Reading a minibinder interface on a DUF433 protein

The target is a bacterial DUF433 domain-containing protein: MTIKWVKSDPLVMNGEPFVYGTRLTVRRLLELRASGYDVQRLMGEMPELRVVGIARAYEFAKENREHYADFFEASGELKGPGLTPAEAALV

The starting design is a helical minibinder of 80 residues: SEEEFKKLLESGLSSREIKRRAREILDEVADSEEEIMSLFFVFMKYVFSKDDPSEERWELLEDLEELIRDYLRRAKEANQ

Predicted structure:
Amino acid sequence: MTIKWVKSDPLVMNGEPFVYGTRLTVRRLLELRASGYDVQRLMGEMPELRVVGIARAYEFAKENREHYADFFEASGELKGPGLTPAEAALV
Amino acid sequence: SEEEFKKLLESGLSSREIKRRAREILDEVADSEEEIMSLFFVFMKYVFSKDDPSEERWELLEDLEELIRDYLRRAKEANQ
Repeated sequence: MTIKWVKSDPLVMNGEPFVYGTRLTVRRLLELRASGYDVQRLMGEMPELRVVGIARAYEFAKENREHYADFFEASGELKGPGLTPAEAALV
Repeated sequence: SEEEFKKLLESGLSSREIKRRAREILDEVADSEEEIMSLFFVFMKYVFSKDDPSEERWELLEDLEELIRDYLRRAKEANQ
């Protein structure tokens, strides 16, 4: 069974791509990441999120960089933490 | 072990075989939240290191995440 973790629906959130099973748009997820949320913190605070869902959302952003340009460093990497054990320890 | 699990995820084995062996590894640590979380972290690192996963590969990763979470839930329940 395959789950599409990033969906777009023109009738939902003005067509903004969002994470399946949540009301979290890809843009909002990137905003949280840029503000300091690593993967473990995201899942701890939003239990409906899954590792695979977050990973697919980040990959979607990289594949659609012109739509998410504000969230990329000059290096080409997404702003903020991806996966770090140290931030899990701070919770 | 973490290295055993990492090698399994990086293997060229079928999805069916990977899931079967993942269960065997998780069974070895089924009563330890800490060790299951270690394996979950190995899984997370693998998922975010993937360059170009097929839809079939994504389905495997979805199944593995739910498997690991099920072991973690059971270990948590056992520890109250």

The binder's third helix lies against a largely nonpolar patch formed by target V39, M43, V51, A55, Y58 and L83. Its fourth helix meets target I3, W5 and V52 and the arginines R50 and R56. All structures and binding effects here are inferred by computation, not observed. Each step mutates the template, meaning the best design so far, and is compared with it. Residues belong to the binder unless assigned to the target.

1. How does the E65R variant stack up against the template? Far behind it in predicted binding. E65, on helix 4, rests against target R50 and V51 and hydrogen-bonds to the backbone of target V51 and V52. With arginine there, no reliable bound arrangement emerges. The likely reason is that arginine cannot accept those hydrogen bonds and brings positive charge close to target R50.

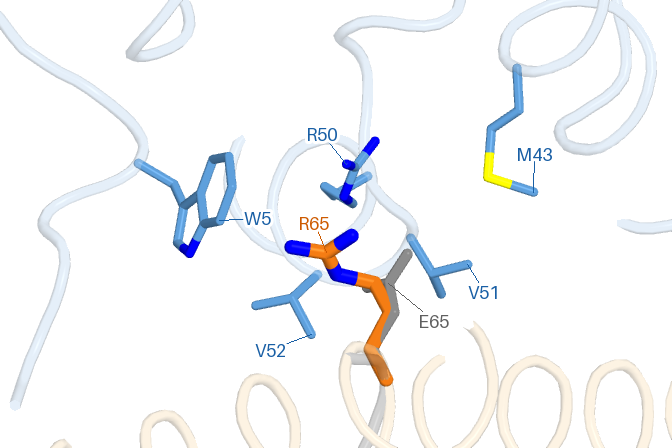
E65R, laid onto the template's pose near target R50, V51 and V52, with the old side chain gray, the new one orange and target residues blue. Dashes in these pictures mark polar contacts in a single prediction; a bond that most other predictions lack is treated as absent in the text.

2. Do W58K and K76R, both on helix 4, strengthen binding? No, predicted binding gets weaker. The broad ring of W58 covers target V52, A55 and R56, whereas lysine only brushes target I3. Position 76 makes no lasting contact either way, so the lost ring is the likelier cause, though the mutations are not separated.

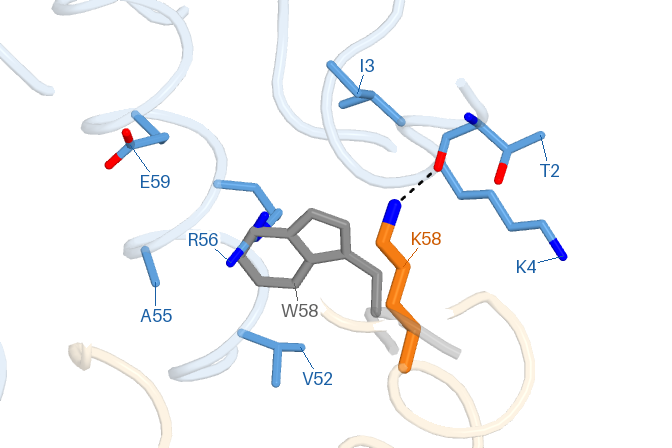
W58K beside target I3, V52, A55 and R56.

3. How would you describe the impact of F41L and K45A, on helix 3? Positive, by the prediction, and the pair enters the template. Position 41 shifts from target Q40 to target E87. K45 leans on target L83, while alanine only grazes target L83, E87 and V91. Smaller side chains may fit this edge more comfortably, but the contacts offer no clear explanation.

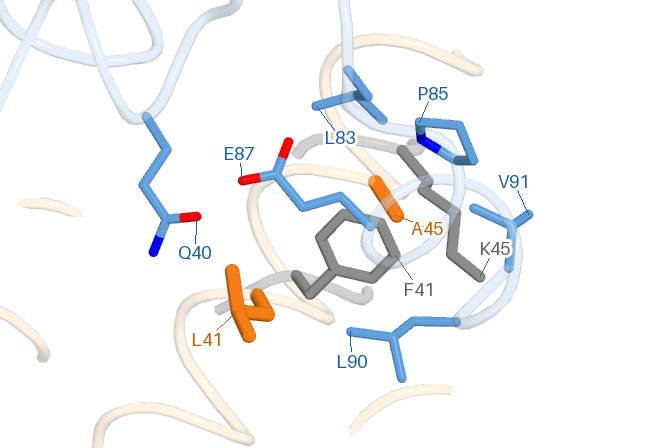
F41L and K45A among target Q40, L83, E87 and V91.

4. Is the variant with M44F, E55M and E65D worse at binding than the template? Yes, it is predicted to be much worse, and its placement on the target is uncertain. In the template, M44 sits against target V39, M43 and V51, E55 forms a salt bridge with target R56, and E65 holds the target backbone. A rigid ring, a lost charge and a shortened acid could each contribute.

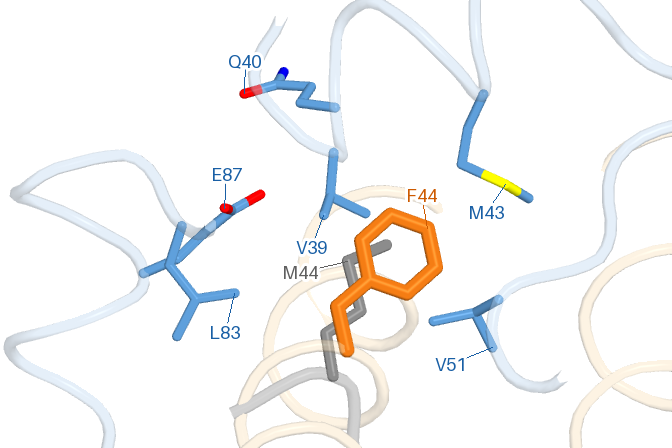
M44F near target V39, M43 and V51.

5. Would passing over E2D with E65D mean missing a better binder? No, computed binding declines sharply. E2, on helix 1, has only a faint contact with target L90 to lose. D65 keeps a hydrogen bond to the backbone of target V51, but loses the bond to target V52 and the packing against target R50 and V51. Since the charge is unchanged, glutamate's extra carbon probably matters for reach.

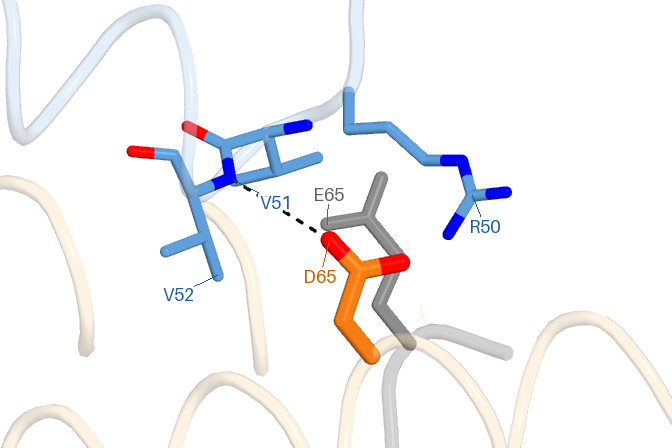
E65D beside target R50, V51 and V52.

6. True or false: A45D, F48M and E65Y together would favor binding. False; they are predicted to disfavor it. The binder is modelled in a different position, with D45 forming a salt bridge to target R23, M48 against target F18 and R23, and Y65 by target K7, D9 and Y20. These new contacts apparently fail to replace the E65 hydrogen bonds and the seat F48 had among target V39, V51, I54, A55, Y58 and L83.

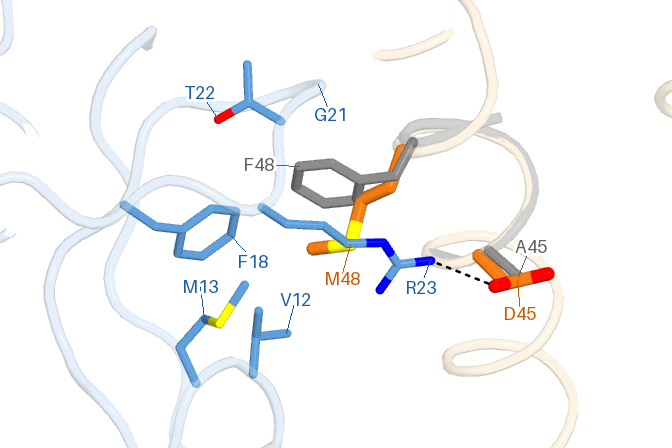
F48M and A45D near target F18 and R23, with the old binder laid onto the new pose.

7. Where does F40Y stand against the template? Ahead of it in modelled binding, so it is carried forward. F40, on helix 3, touches target V51, and tyrosine keeps that contact while also reaching target M43. Nearby, F43 gains target V52 and M44 gains target E87. The slightly longer aromatic side chain seems to span the patch better, and no hydrogen bond from its hydroxyl to the target appears.

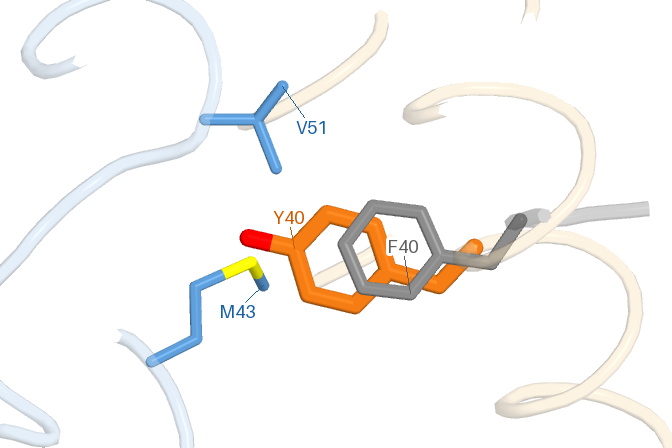
F40Y with target M43 and V51.

8. Does F43T strengthen the binder's hold? No, binding is expected to weaken. F43 reaches from helix 3 to target V51 and V52, while threonine makes no consistent contact. A short, partly polar side chain presumably leaves these valines less well covered, even though E62 picks up contact with target V52.

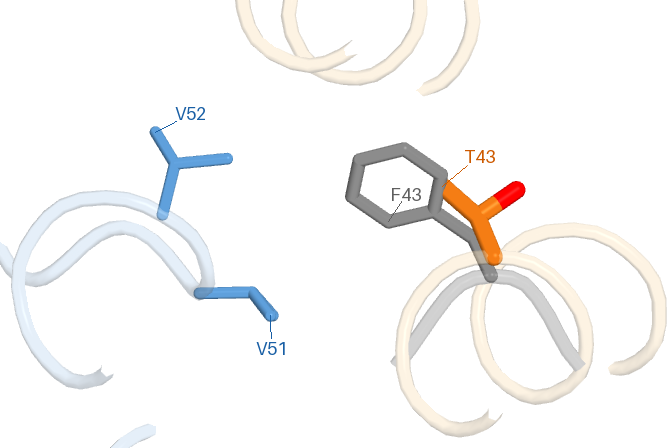
F43T beside target V51 and V52.

9. What is the impact of M44A, F48L and E62Q? Positive in the calculation, and all three join the template. A44 retains the nonpolar neighbors V39, M43 and V51 on the target, while shedding target Q40, L83 and E87. L48 keeps target V39, A55, Y58 and L83. On helix 4, Q62 preserves hydrogen bonds to target W5 and the I3 backbone, and trades a bond to target T2 for one to the backbone of target M1. Less bulk may let helix 3 settle better, and an amide can both donate and accept hydrogen bonds, but no single mutation can claim the gain.

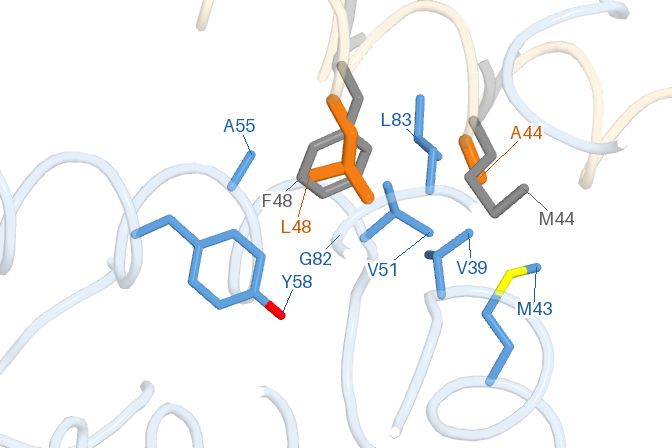
F48L and M44A among target V39, M43, V51, A55, Y58 and L83.

10. Is the variant with L41V and E55D a poorer binder than the template? Yes, it is predicted to be poorer. L41 now bridges target Q40 and L90, and valine reaches only the former. D55, on helix 4, loses the salt bridge with target R56. Both mutations keep the chemistry but remove a carbon, which suggests that length matters at one or both positions.

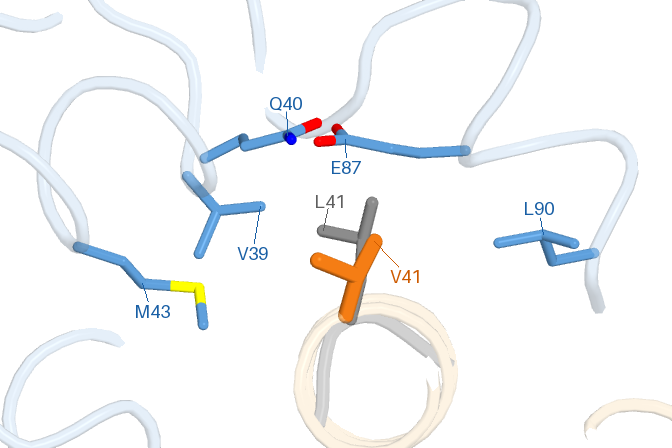
L41V near target Q40 and L90.

11. Would leaving out L67M with R69L, on helix 4, cost us a better binder? No, modelled binding declines. Position 67 stays clear of the interface. Leucine at 69 still touches target R50 and removes a pairing of like charges, but it gives up arginine's hydrogen bond to the backbone of target P47. That bond may be worth more than the repulsion costs, although an effect of M67 on the fold cannot be excluded.

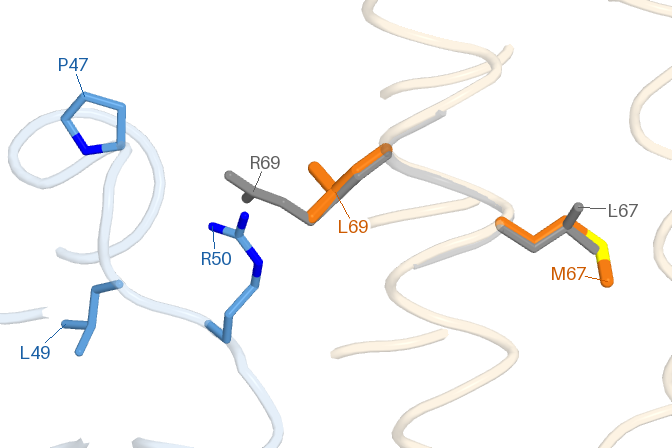
R69L and L67M, with target P47, L49 and R50.

12. True or false: M37K, Y40S and L48F, all on helix 3, would favor binding. False; the prediction strongly disfavors them. Serine abandons the contacts of Y40 with target M43 and V51, and K37 loses a glancing touch on target M43. F48 regains target V51 and I54. Earlier templates accommodated that phenylalanine, so the missing ring at 40 is a natural suspect, though it is not tested alone.

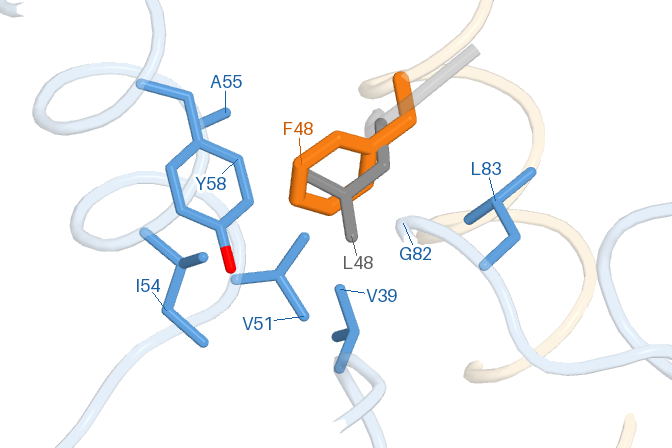
L48F among target V39, V51, I54, A55, Y58 and L83.

13. How does E59L compare with the template? Roughly level in predicted binding, and the template keeps its glutamate. E59, on helix 4, skims target T2, and leucine lies more firmly against it. Extra contact with a polar residue at the end of the target chain seems to add little.

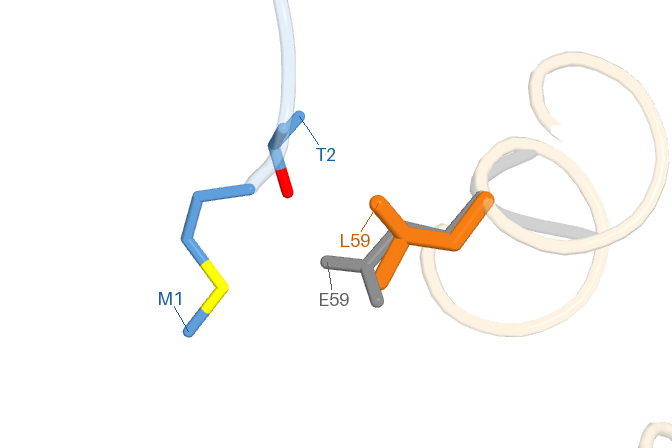
E59L beside target M1 and T2.

14. Do L41Q and A45Q strengthen binding? No, computed binding gets weaker. Q41 loses target L90 and only lightly meets target Q40 and M43. A45 nestles among target L83, L90 and V91, of which glutamine retains just the first. Polar amides appear to be poor partners for these nonpolar side chains near the target's C-terminus.

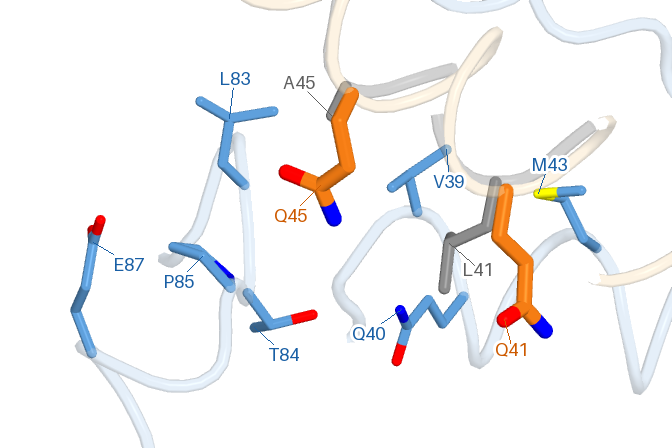
A45Q and L41Q near target Q40, M43 and L83.

15. How would you describe the impact of L41R? Negative, according to the model. Arginine keeps target Q40 but loses target L90, and A45 slips off target V91. New contacts from K6 and V42 to target L90 do not make up the difference. This mutation comes alone, so it supports a preference for leucine, plausibly because leucine offers target L90 a nonpolar surface.

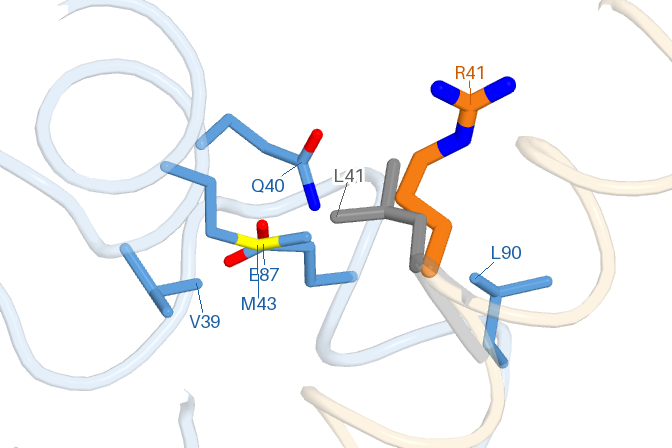
L41R near target Q40, E87 and L90.

16. Does the variant with L41E and A44K bind worse than the template? Yes, far worse by the prediction. E41 gives up target Q40 and L90 and sits near the like-charged target E87. K44 forms a salt bridge with that same glutamate but loses target V39 and M43, while L48 comes away from target A55 and Y58. The new charges seem to unseat helix 3, at a cost the salt bridge cannot repay.

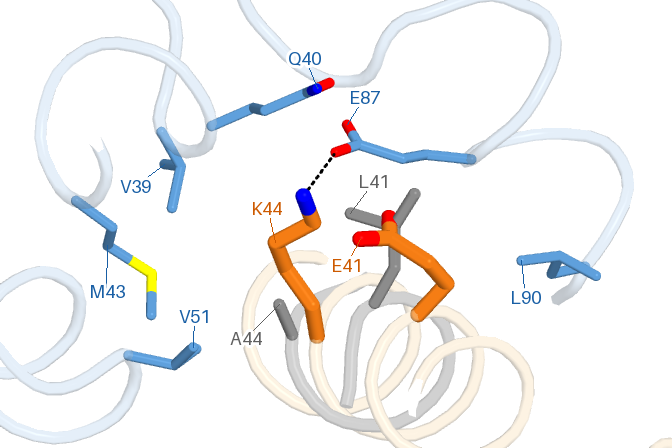
A44K and L41E among target V39, Q40, M43, E87 and L90.

17. Would setting aside F43Y with L61Q mean overlooking a better binder? No, expected binding falls steeply, and no dependable complex is obtained. In the template, F43 lies against target V51, and L61, on helix 4, just reaches target V52. Both mutations add polar groups near these valines. That could disturb the interface or the packing between binder helices, and there are no new contacts to tell us which.

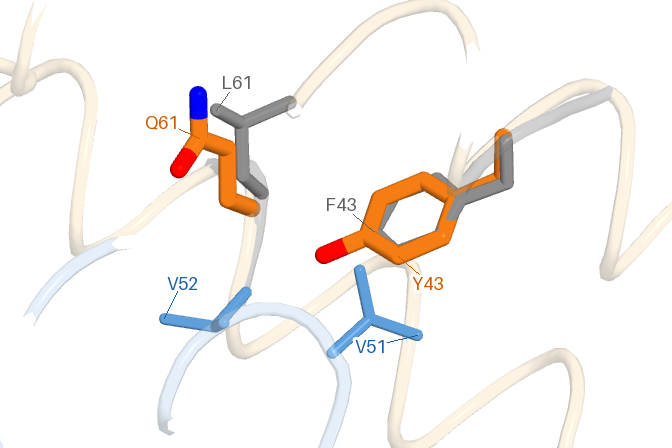
F43Y and L61Q, laid onto the template's pose near target V51 and V52.

18. True or false: A45Q on its own would favor binding. False; it is predicted to disfavor binding. Alanine's close fit with target L83, L90 and V91 gives way to slight contact with target L83 and P85. L41 also loses target L90, and K6 loses target V91. This isolates one mutation from step 14 and suggests that the corner suits a small side chain.

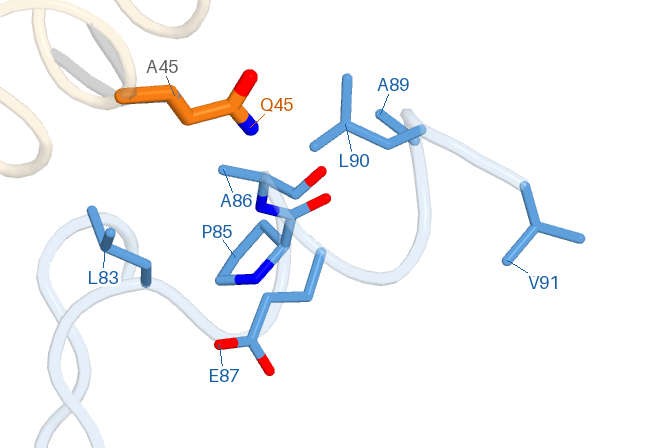
A45Q among target L83, P85, L90 and V91.

19. How does the variant with Y40L and E55Q stack up against the template? Far behind it in computed binding. L40 keeps target M43 but loses target V51, and neutral Q55 only grazes target T2 and R56, with no salt bridge. The blame cannot be divided, but the result agrees with the other variants that remove the ring at 40 or alter E55.

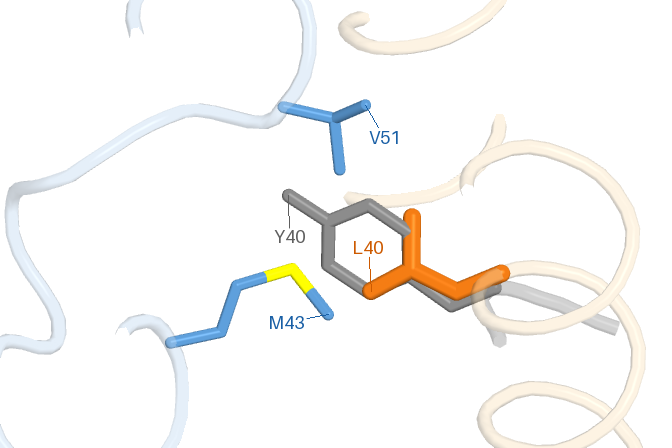
Y40L beside target M43 and V51.

The best design overall is the template from step 9. It carries F40Y, F41L, M44A, K45A, F48L and E62Q, has a confidently modelled interface, and is predicted to bind far better than the start.

Its sequence is: SEEEFKKLLESGLSSREIKRRAREILDEVADSEEEIMSLYLVFAAYVLSKDDPSEERWELLQDLEELIRDYLRRAKEANQ

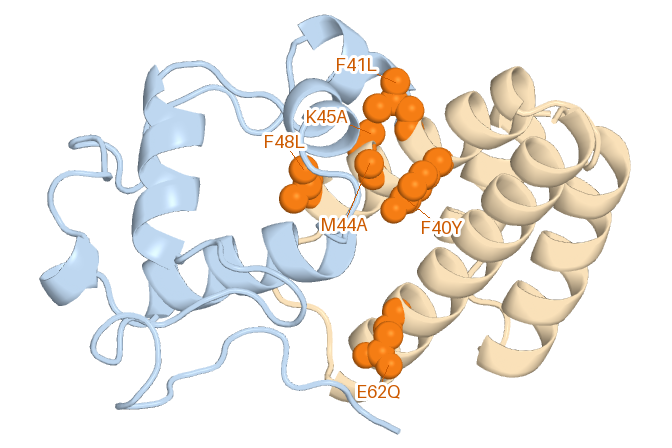
The whole final complex, with the target pale blue, the binder pale orange and side chains that differ from the start as orange spheres.

So what does this target want? On helix 3, the predictions favor nonpolar side chains of carefully matched size. Tyrosine at 40 spans target M43 and V51, phenylalanine at 43 covers target V51, and leucine at 41 reaches target L90. Alanine at 45 fits among target L83, L90 and V91. Alanine at 44 and leucine at 48 suit the patch around target V39, although their benefit is seen only together with Q62.

On helix 4, the predictions favor a large ring at 58, over target V52, A55 and R56, with precisely placed polar groups around it. E65 has the clearest support, bonding to the backbone of target V51 and V52. E55 pairs with target R56, Q62 bonds to the target's N-terminal segment, and R69 reaches the backbone of target P47. E66 pairs with target R50 but is never varied.

The predictions argue against shortening the glutamates at 55 and 65, removing the rings at 40, 43 and 58, or putting charged or long polar side chains at 41, 44 and 45. Several of these cautions rest on combined mutations, so they are less certain than those drawn from a single change.